# Nanobody variants against a phage head-tail connector protein

The target is a phage gp6-like head-tail connector protein from Bacillaceae. Its binding site combines a helical surface, partly hydrophobic and partly acidic, with an exposed strand and several basic residues around the rim.

Target sequence: MDVQTIKTMLGITTDRHDAYLKEVIPLFIDFAKDYCNNKFLVNGEEKLPAGVKLFVAKAIEFNMSPSNLSGRSMGDVSYSFETELPETVMRHLKPYRILRVK

Starting nanobody (VHH): QVQLVETGGGLVQPGGSLRLSCTASGFTFADFNMRWVRQAPGKGLEWLSGIGANDGWTTYADSVKGRFTISRDNAKNTLYLQMNSLQPDDTAVYFCAAFSVTGGPDYLTATLKYYWGQGTQVTVSS

Structure prediction before any mutation:
């Protein structure tokens, strides 16, 4: 899943977000894997279900809002942020969750 | 105050090895997934590797698979990257990053925390 795929899904036609997208696409993929307890491997290769791809796009769209971008310049660390993803975004992952044994 | 501090960078000849360390403070290290990312001169960020907080799963980008090994020591709040068979195109600033996913009530929402270090320079040159 790459920058152009996300731009197409979100209707982004400019290059001004490319650096941000390149940073956060693998972040939200790793988020989905951790939240779902699922590596999404088929024959040893990563195969993201369509619903997971939709989650990544929706999470990125949500995180691009002006109120969520303020965390990226916080303190002495670059690109650090905290954000709460809403149910309308998180519901796309619910079908893919695998229960963890604690 | 959250801090991630990378160390262990330096100058190394092609074919050489380095071990990077990232020491964390200001958060519960054991609860965070950890990552290594690099930025080569004049280029964008490249994700390299990740290691999970809970089940210890690891992932690698194809460009470093087989050469780099990610590990962590939760007792020392430290993330490691063992880099072998280094080549000139591995020259970059290497950053560690931490993220956690905390579900809200009834898993209706989730909070993402994402923290970055300041980086350590690795130079691979004859």

Every structure and effect on binding described here comes from computation rather than experiment. Numbering is sequential along each chain, with no antibody scheme.

The nanobody's CDR3 loop supplies most of the starting interface. Its backbone pairs with the target's at F81, T83, L85 and E87, while its side chains reach target L27, F28, F31 and Y35. Each design below makes one swap in the working design, meaning the best nanobody so far, and is compared with it.

1. L112T replaces a CDR3 leucine that nestles among target F28, F31, F81 and T83 and pairs its backbone with T83. The result is a far poorer predicted binder, so leucine stays. No reliable binding pose emerges, but threonine is probably too short and polar to fill this aromatic pocket.

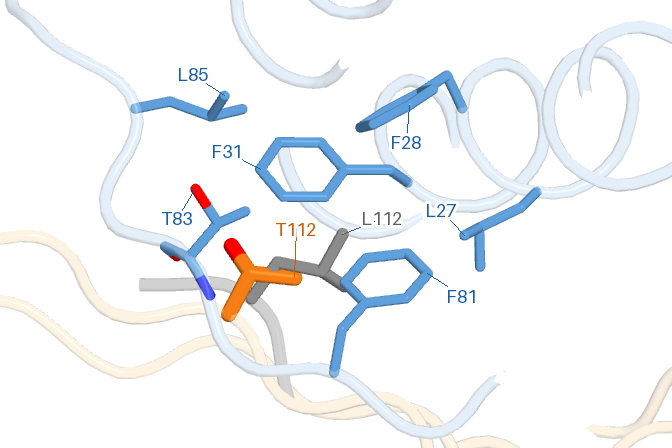
L112T overlaid on the earlier design's pose, with the old side chain in gray, the new one in orange and target residues, including F28, F31 and F81, in blue. Throughout, dashed lines are the polar contacts of just the one model drawn; the discussion ignores those that don't recur across predictions.

2. N33K changes a CDR1 asparagine that only grazes target D34. The swap is predicted to impair binding and is dropped. A lysine near an aspartate looks attractive, but the modelled complex is too uncertain to show a salt bridge. The longer side chain may simply lack room.

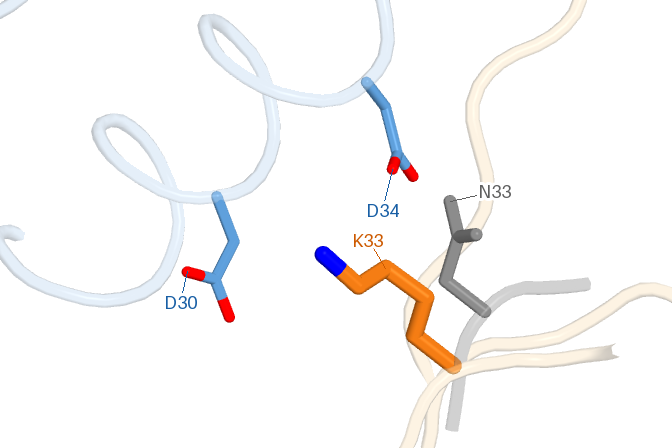
N33K beside target D30 and D34.

3. A110Q alters a CDR3 alanine that rests on target M90 and forms a backbone hydrogen bond with L85. This design is expected to be a much weaker binder, and alanine is kept. Its placement on the target is uncertain. A plausible reason is that backbone pairing holds this position too close to the target for glutamine to fit.

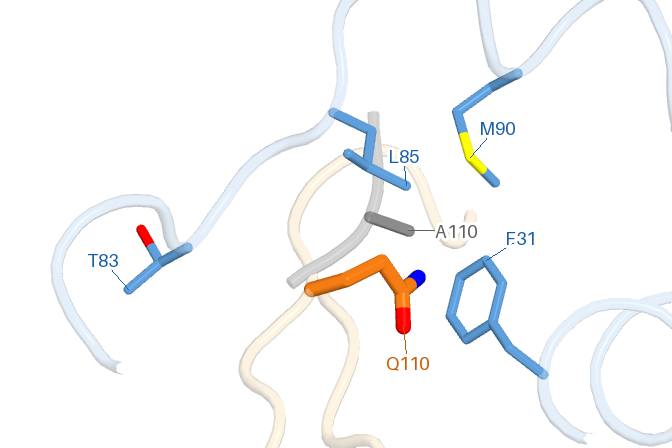
A110Q among target F31, L85 and M90.

4. Y115N replaces a CDR3 tyrosine that lies against target E82 and hydrogen-bonds to it. Predicted binding is badly impaired, so tyrosine remains. There is no dependable pose to inspect, though asparagine presumably lacks the ring's reach and packing surface.

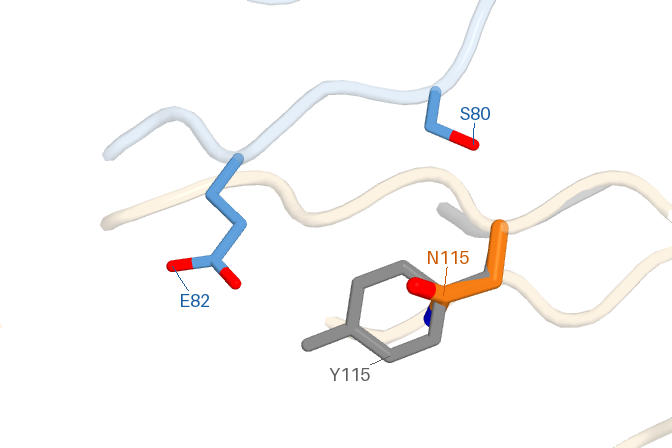
Y115N overlaid on the earlier design's pose, near target S80 and E82.

5. Y107G removes a CDR3 side chain that leans on target R97, at a position whose backbone hydrogen-bonds to target Y35. This is a better predicted binder and becomes the working design. Glycine only brushes Y35, while nanobody F99 gains contact with target F31 and nanobody Y115 stops packing against E82. The contacts do not clearly explain the gain, but glycine may let the loop settle more comfortably.

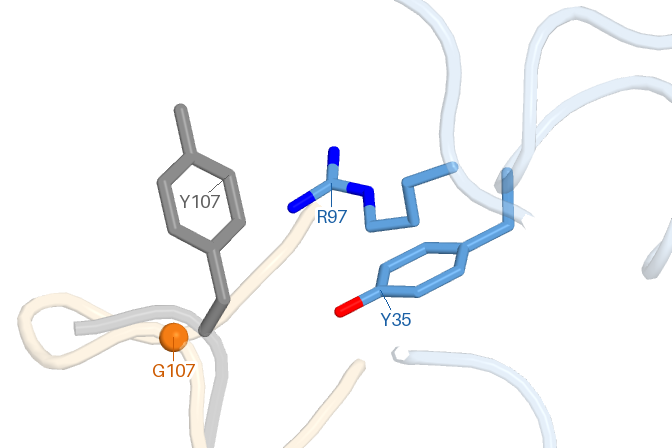
Y107G with target Y35 and R97.

6. G103E adds an acidic side chain at a CDR3 position with no steady target contact. The swap is predicted to improve binding and is carried forward. Glutamate forms a salt bridge with target R97 and both packs against and hydrogen-bonds to Y35, and the backbone of nanobody G107 now bonds to target K94. The benefit likely comes from bringing a negative charge to this basic patch.

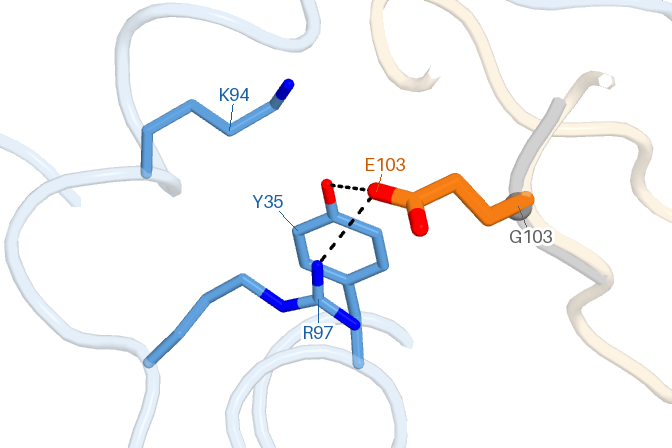
G103E near target Y35, K94 and R97.

7. Y114M replaces a CDR3 tyrosine that hydrogen-bonds to target E23, sits against L27 and F81, and pairs its backbone with F81. A much weaker binder is expected, and the swap is discarded. The design cannot be placed with confidence. Methionine is hydrophobic but has neither the flat ring nor the hydroxyl, and either loss could matter.

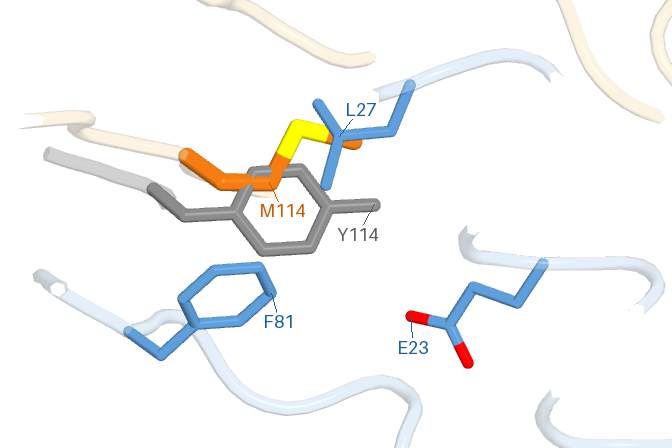
Y114M with target E23, L27 and F81.

8. W57I shrinks a CDR2 tryptophan that spans target D30, K33 and K39. The design is a poorer predicted binder, so tryptophan stays. Isoleucine reaches only K39, and nanobody N33 and F99 lose their contacts with target D34 and F31, respectively. The broad ring seems to cover a surface that a small branched chain cannot.

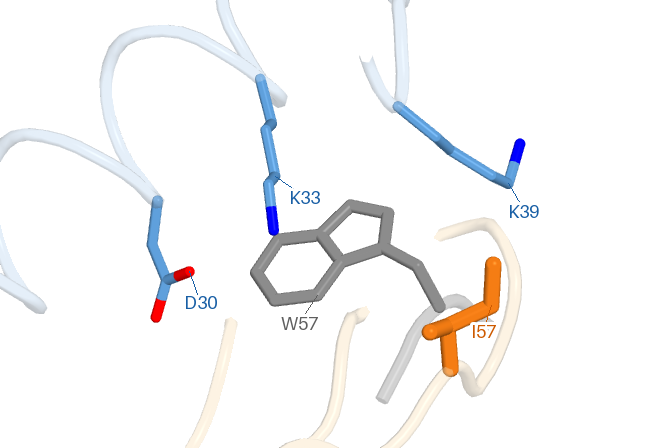
W57I alongside target D30, K33 and K39.

9. F99L changes the CDR3 phenylalanine lying across target L27, D30 and F31. It is predicted to impair binding severely and is not kept. No trustworthy pose results, but leucine may be too short to stand in for the ring on this helical face.

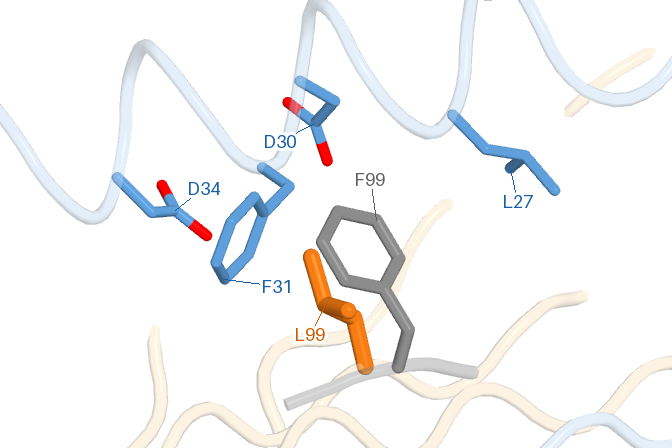
F99L facing target L27, D30 and F31.

10. K113R exchanges one positive residue for another at a CDR3 position touching target E82. Predicted binding is essentially unchanged, and the working design keeps lysine. Arginine adds a salt bridge to E82, which nanobody T111 now also touches. The new charge pair may do little more than repay the cost of displacing water.

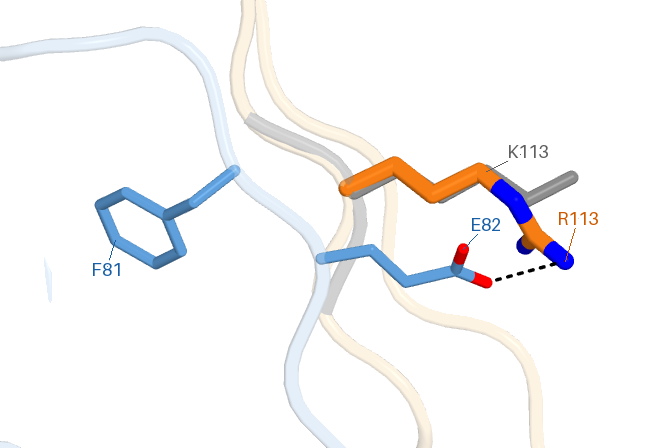
K113R next to target F81 and E82.

11. V101Y enlarges a CDR3 valine tucked against target F31, D34 and Y35. This one is a far poorer predicted binder, so valine is retained. Tyrosine keeps those neighbors and even adds a hydrogen bond to D34, while nanobody N33 loses D34 and nanobody R35 switches from target E23 to D30. The local contacts do not account for the drop, though the bulky ring may strain the fit.

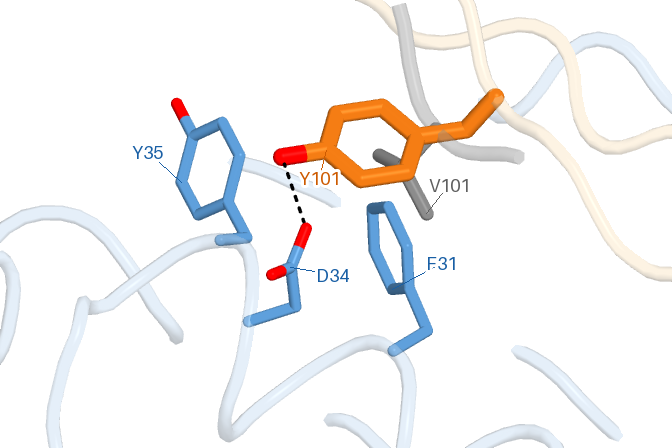
V101Y among target F31, D34 and Y35.

12. Y114F removes just the hydroxyl from the CDR3 tyrosine that bonds to target E23 and contacts L27 and F81. The design is expected to be a far weaker binder and is set aside. Ring packing and backbone pairing survive, but the hydrogen bond to E23 is gone, and nanobody R35 again leaves E23 for D30. This suggests that the hydroxyl matters in its own right.

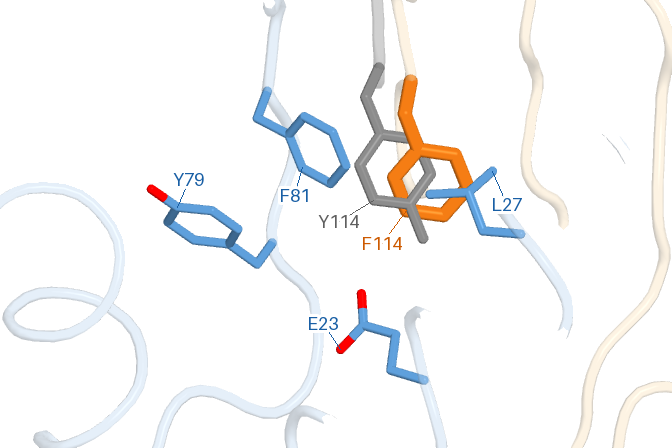
Y114F with target E23, L27, Y79 and F81.

13. G52D puts an aspartate at a CDR2 position that has no lasting contact with the target. A stronger binder is expected, and the swap joins the working design. Nanobody D52 and D55 both form salt bridges with target K39, and nanobody W57 gains contact with L41. Matching the lysine's charge is the likely benefit. Nanobody R35 moves from E23 to D30 here too, so that shift alone is unlikely to explain the previous two results.

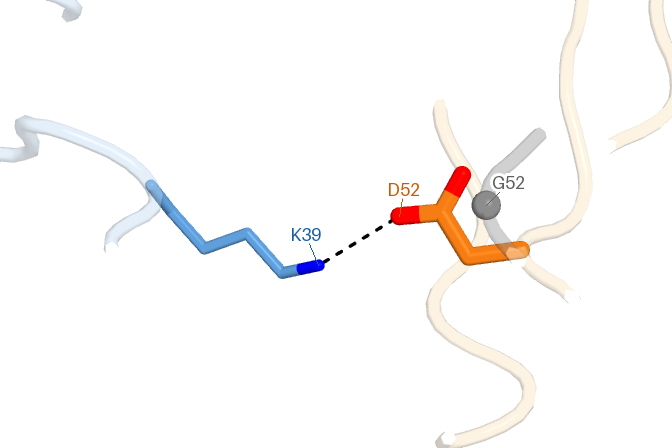
G52D beside target K39.

14. A110S adds a hydroxyl to the CDR3 alanine, which now touches target Y35 and M90 while pairing with L85. Predicted binding holds about level, and alanine stays. Serine preserves the backbone bond and the M90 contact and touches F31 in place of Y35, while nanobody E103 loses its hydrogen bond to Y35. Taken with A110Q, this points to small size as the main requirement.

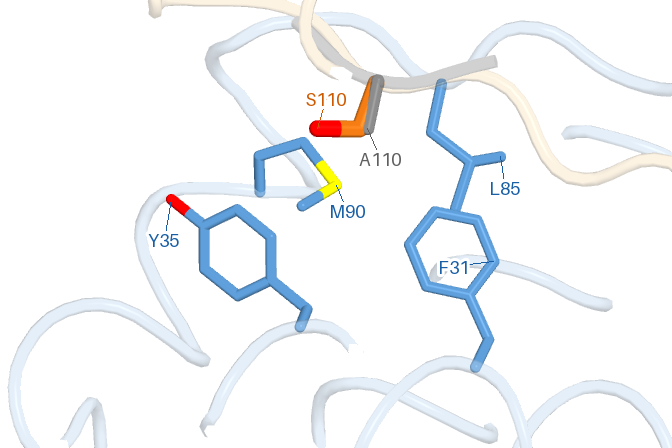
A110S among target F31, Y35, L85 and M90.

15. K113R returns, now with D52 in place and the lysine still resting against target E82. The design is neither a better nor a poorer predicted binder, so lysine remains. This time arginine touches E82 without a salt bridge. Either long, positive side chain appears to serve.

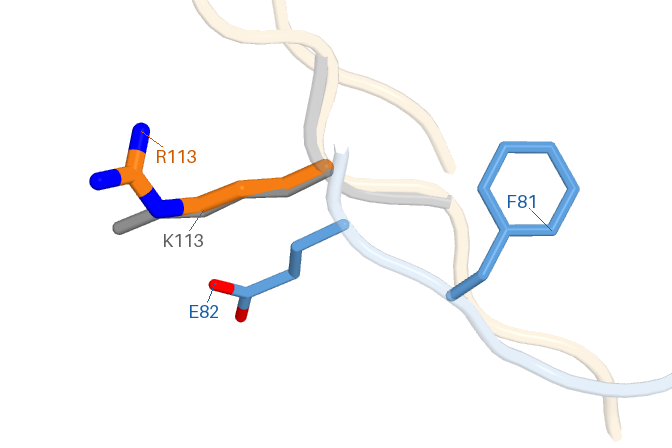
K113R near target F81 and E82.

16. F99M puts a flexible chain in place of the CDR3 ring, which now contacts target L27 and D30. The swap is predicted to impair binding and is left out. Methionine reaches the same residues, but nanobody L112 and Y115 lose packing against target T83 and E82, respectively. Since leucine also fares poorly, a flat, rigid ring probably supports this region better than an aliphatic chain.

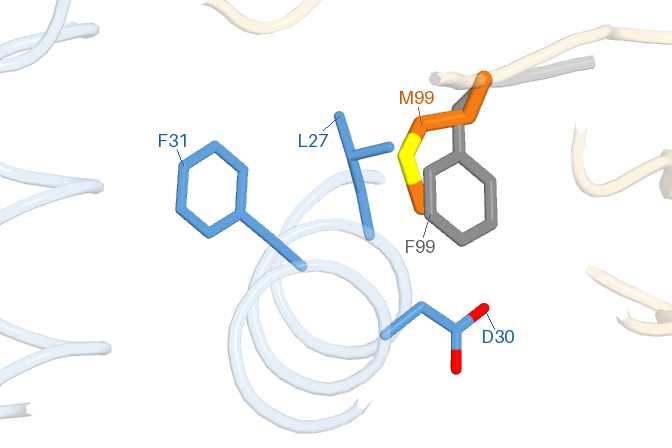
F99M facing target L27, D30 and F31.

17. L108W enlarges a CDR3 leucine that lies against target E87. No real change in binding is predicted, and leucine is kept. Tryptophan touches the same glutamate and gains no other partner, so its extra bulk probably points toward solvent.

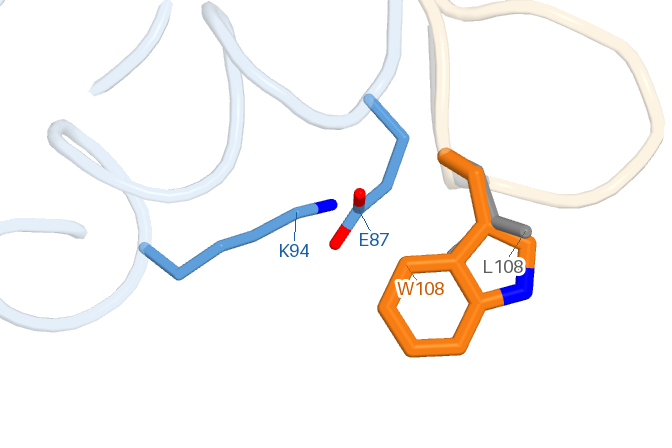
L108W with target E87 and K94.

18. Y114E puts a negative charge in place of the CDR3 tyrosine that bonds to target E23 and covers L27 and F81. The result is a poorer predicted binder, and tyrosine stays. Glutamate keeps the backbone pairing, touches L27 and F81, and finds a salt bridge with target R72. However, the E23 bond disappears and nanobody L112 loses target F28 and F81. The new charge pair apparently cannot make up for those losses.

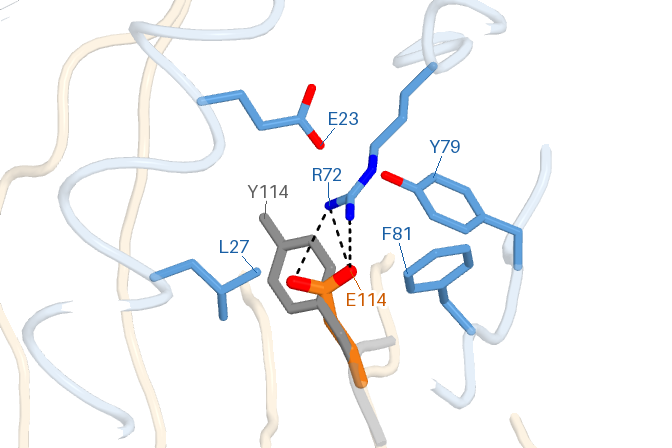
Y114E among target E23, L27, R72 and F81.

19. T109I replaces a CDR3 threonine that hydrogen-bonds to target E84 and sits against E84 and P86. This design is expected to be a weaker binder and is not adopted. Isoleucine retains the packing but cannot make the hydrogen bond, and nanobody E103 loses its polar links to target Y35 and K94. The threonine hydroxyl may help position the surrounding loop.

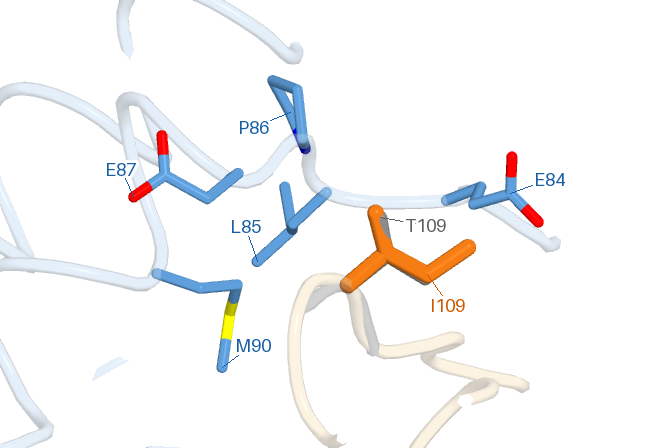
T109I near target E84, L85 and P86.

The highest-ranked design is design 13, which carries G52D, G103E and Y107G. It is a far better predicted binder than the starting nanobody, and its interface is modelled with confidence.

Final sequence: QVQLVETGGGLVQPGGSLRLSCTASGFTFADFNMRWVRQAPGKGLEWLSGIDANDGWTTYADSVKGRFTISRDNAKNTLYLQMNSLQPDDTAVYFCAAFSVTEGPDGLTATLKYYWGQGTQVTVSS

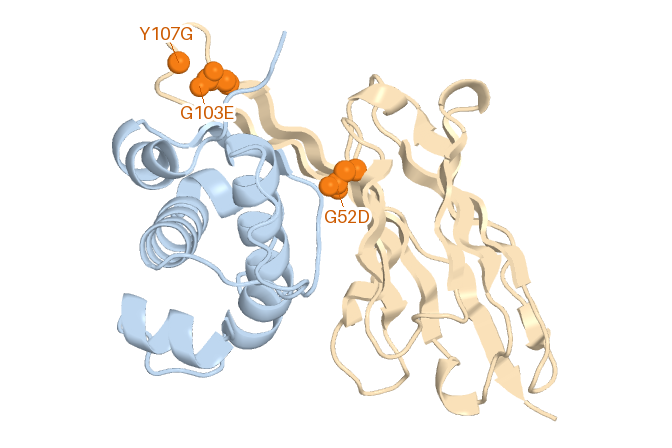
The whole final complex, with the target in pale blue, the nanobody in pale orange and the side chains that differ from the start as orange spheres.

## What this target wants from a binder

The predictions favor a CDR3 that pairs its backbone with the target's exposed strand through nanobody positions 110, 112 and 114. Position 110 needs a small residue such as alanine or serine. Position 112 suits a leucine that fills the pocket lined by target F28, F31 and F81. Position 114 prefers tyrosine, with its ring on target L27 and F81 and its hydroxyl at E23. Nearby, nanobody T109 and Y115 supply hydrogen bonds to target E84 and E82.

Against the helical surface and its adjoining loop, the favored nanobody residues are an aromatic F99, a compact V101 and a broad W57. Around the rim, predicted binding benefits from acidic side chains facing basic ones: nanobody D52 at target K39, and nanobody E103 at target K94 and R97. Glycine is preferred to tyrosine at nanobody position 107, while 108 accepts leucine or tryptophan and 113 accepts lysine or arginine.

The predictions argue against adding bulk at nanobody positions 33, 101 and 110, putting a short polar residue at 112, giving up the rings at 57, 99 and 115, or removing the hydroxyls at 109 and 114. An extra hydrogen bond or salt bridge does not guarantee a better predicted binder, especially when it costs an existing close fit.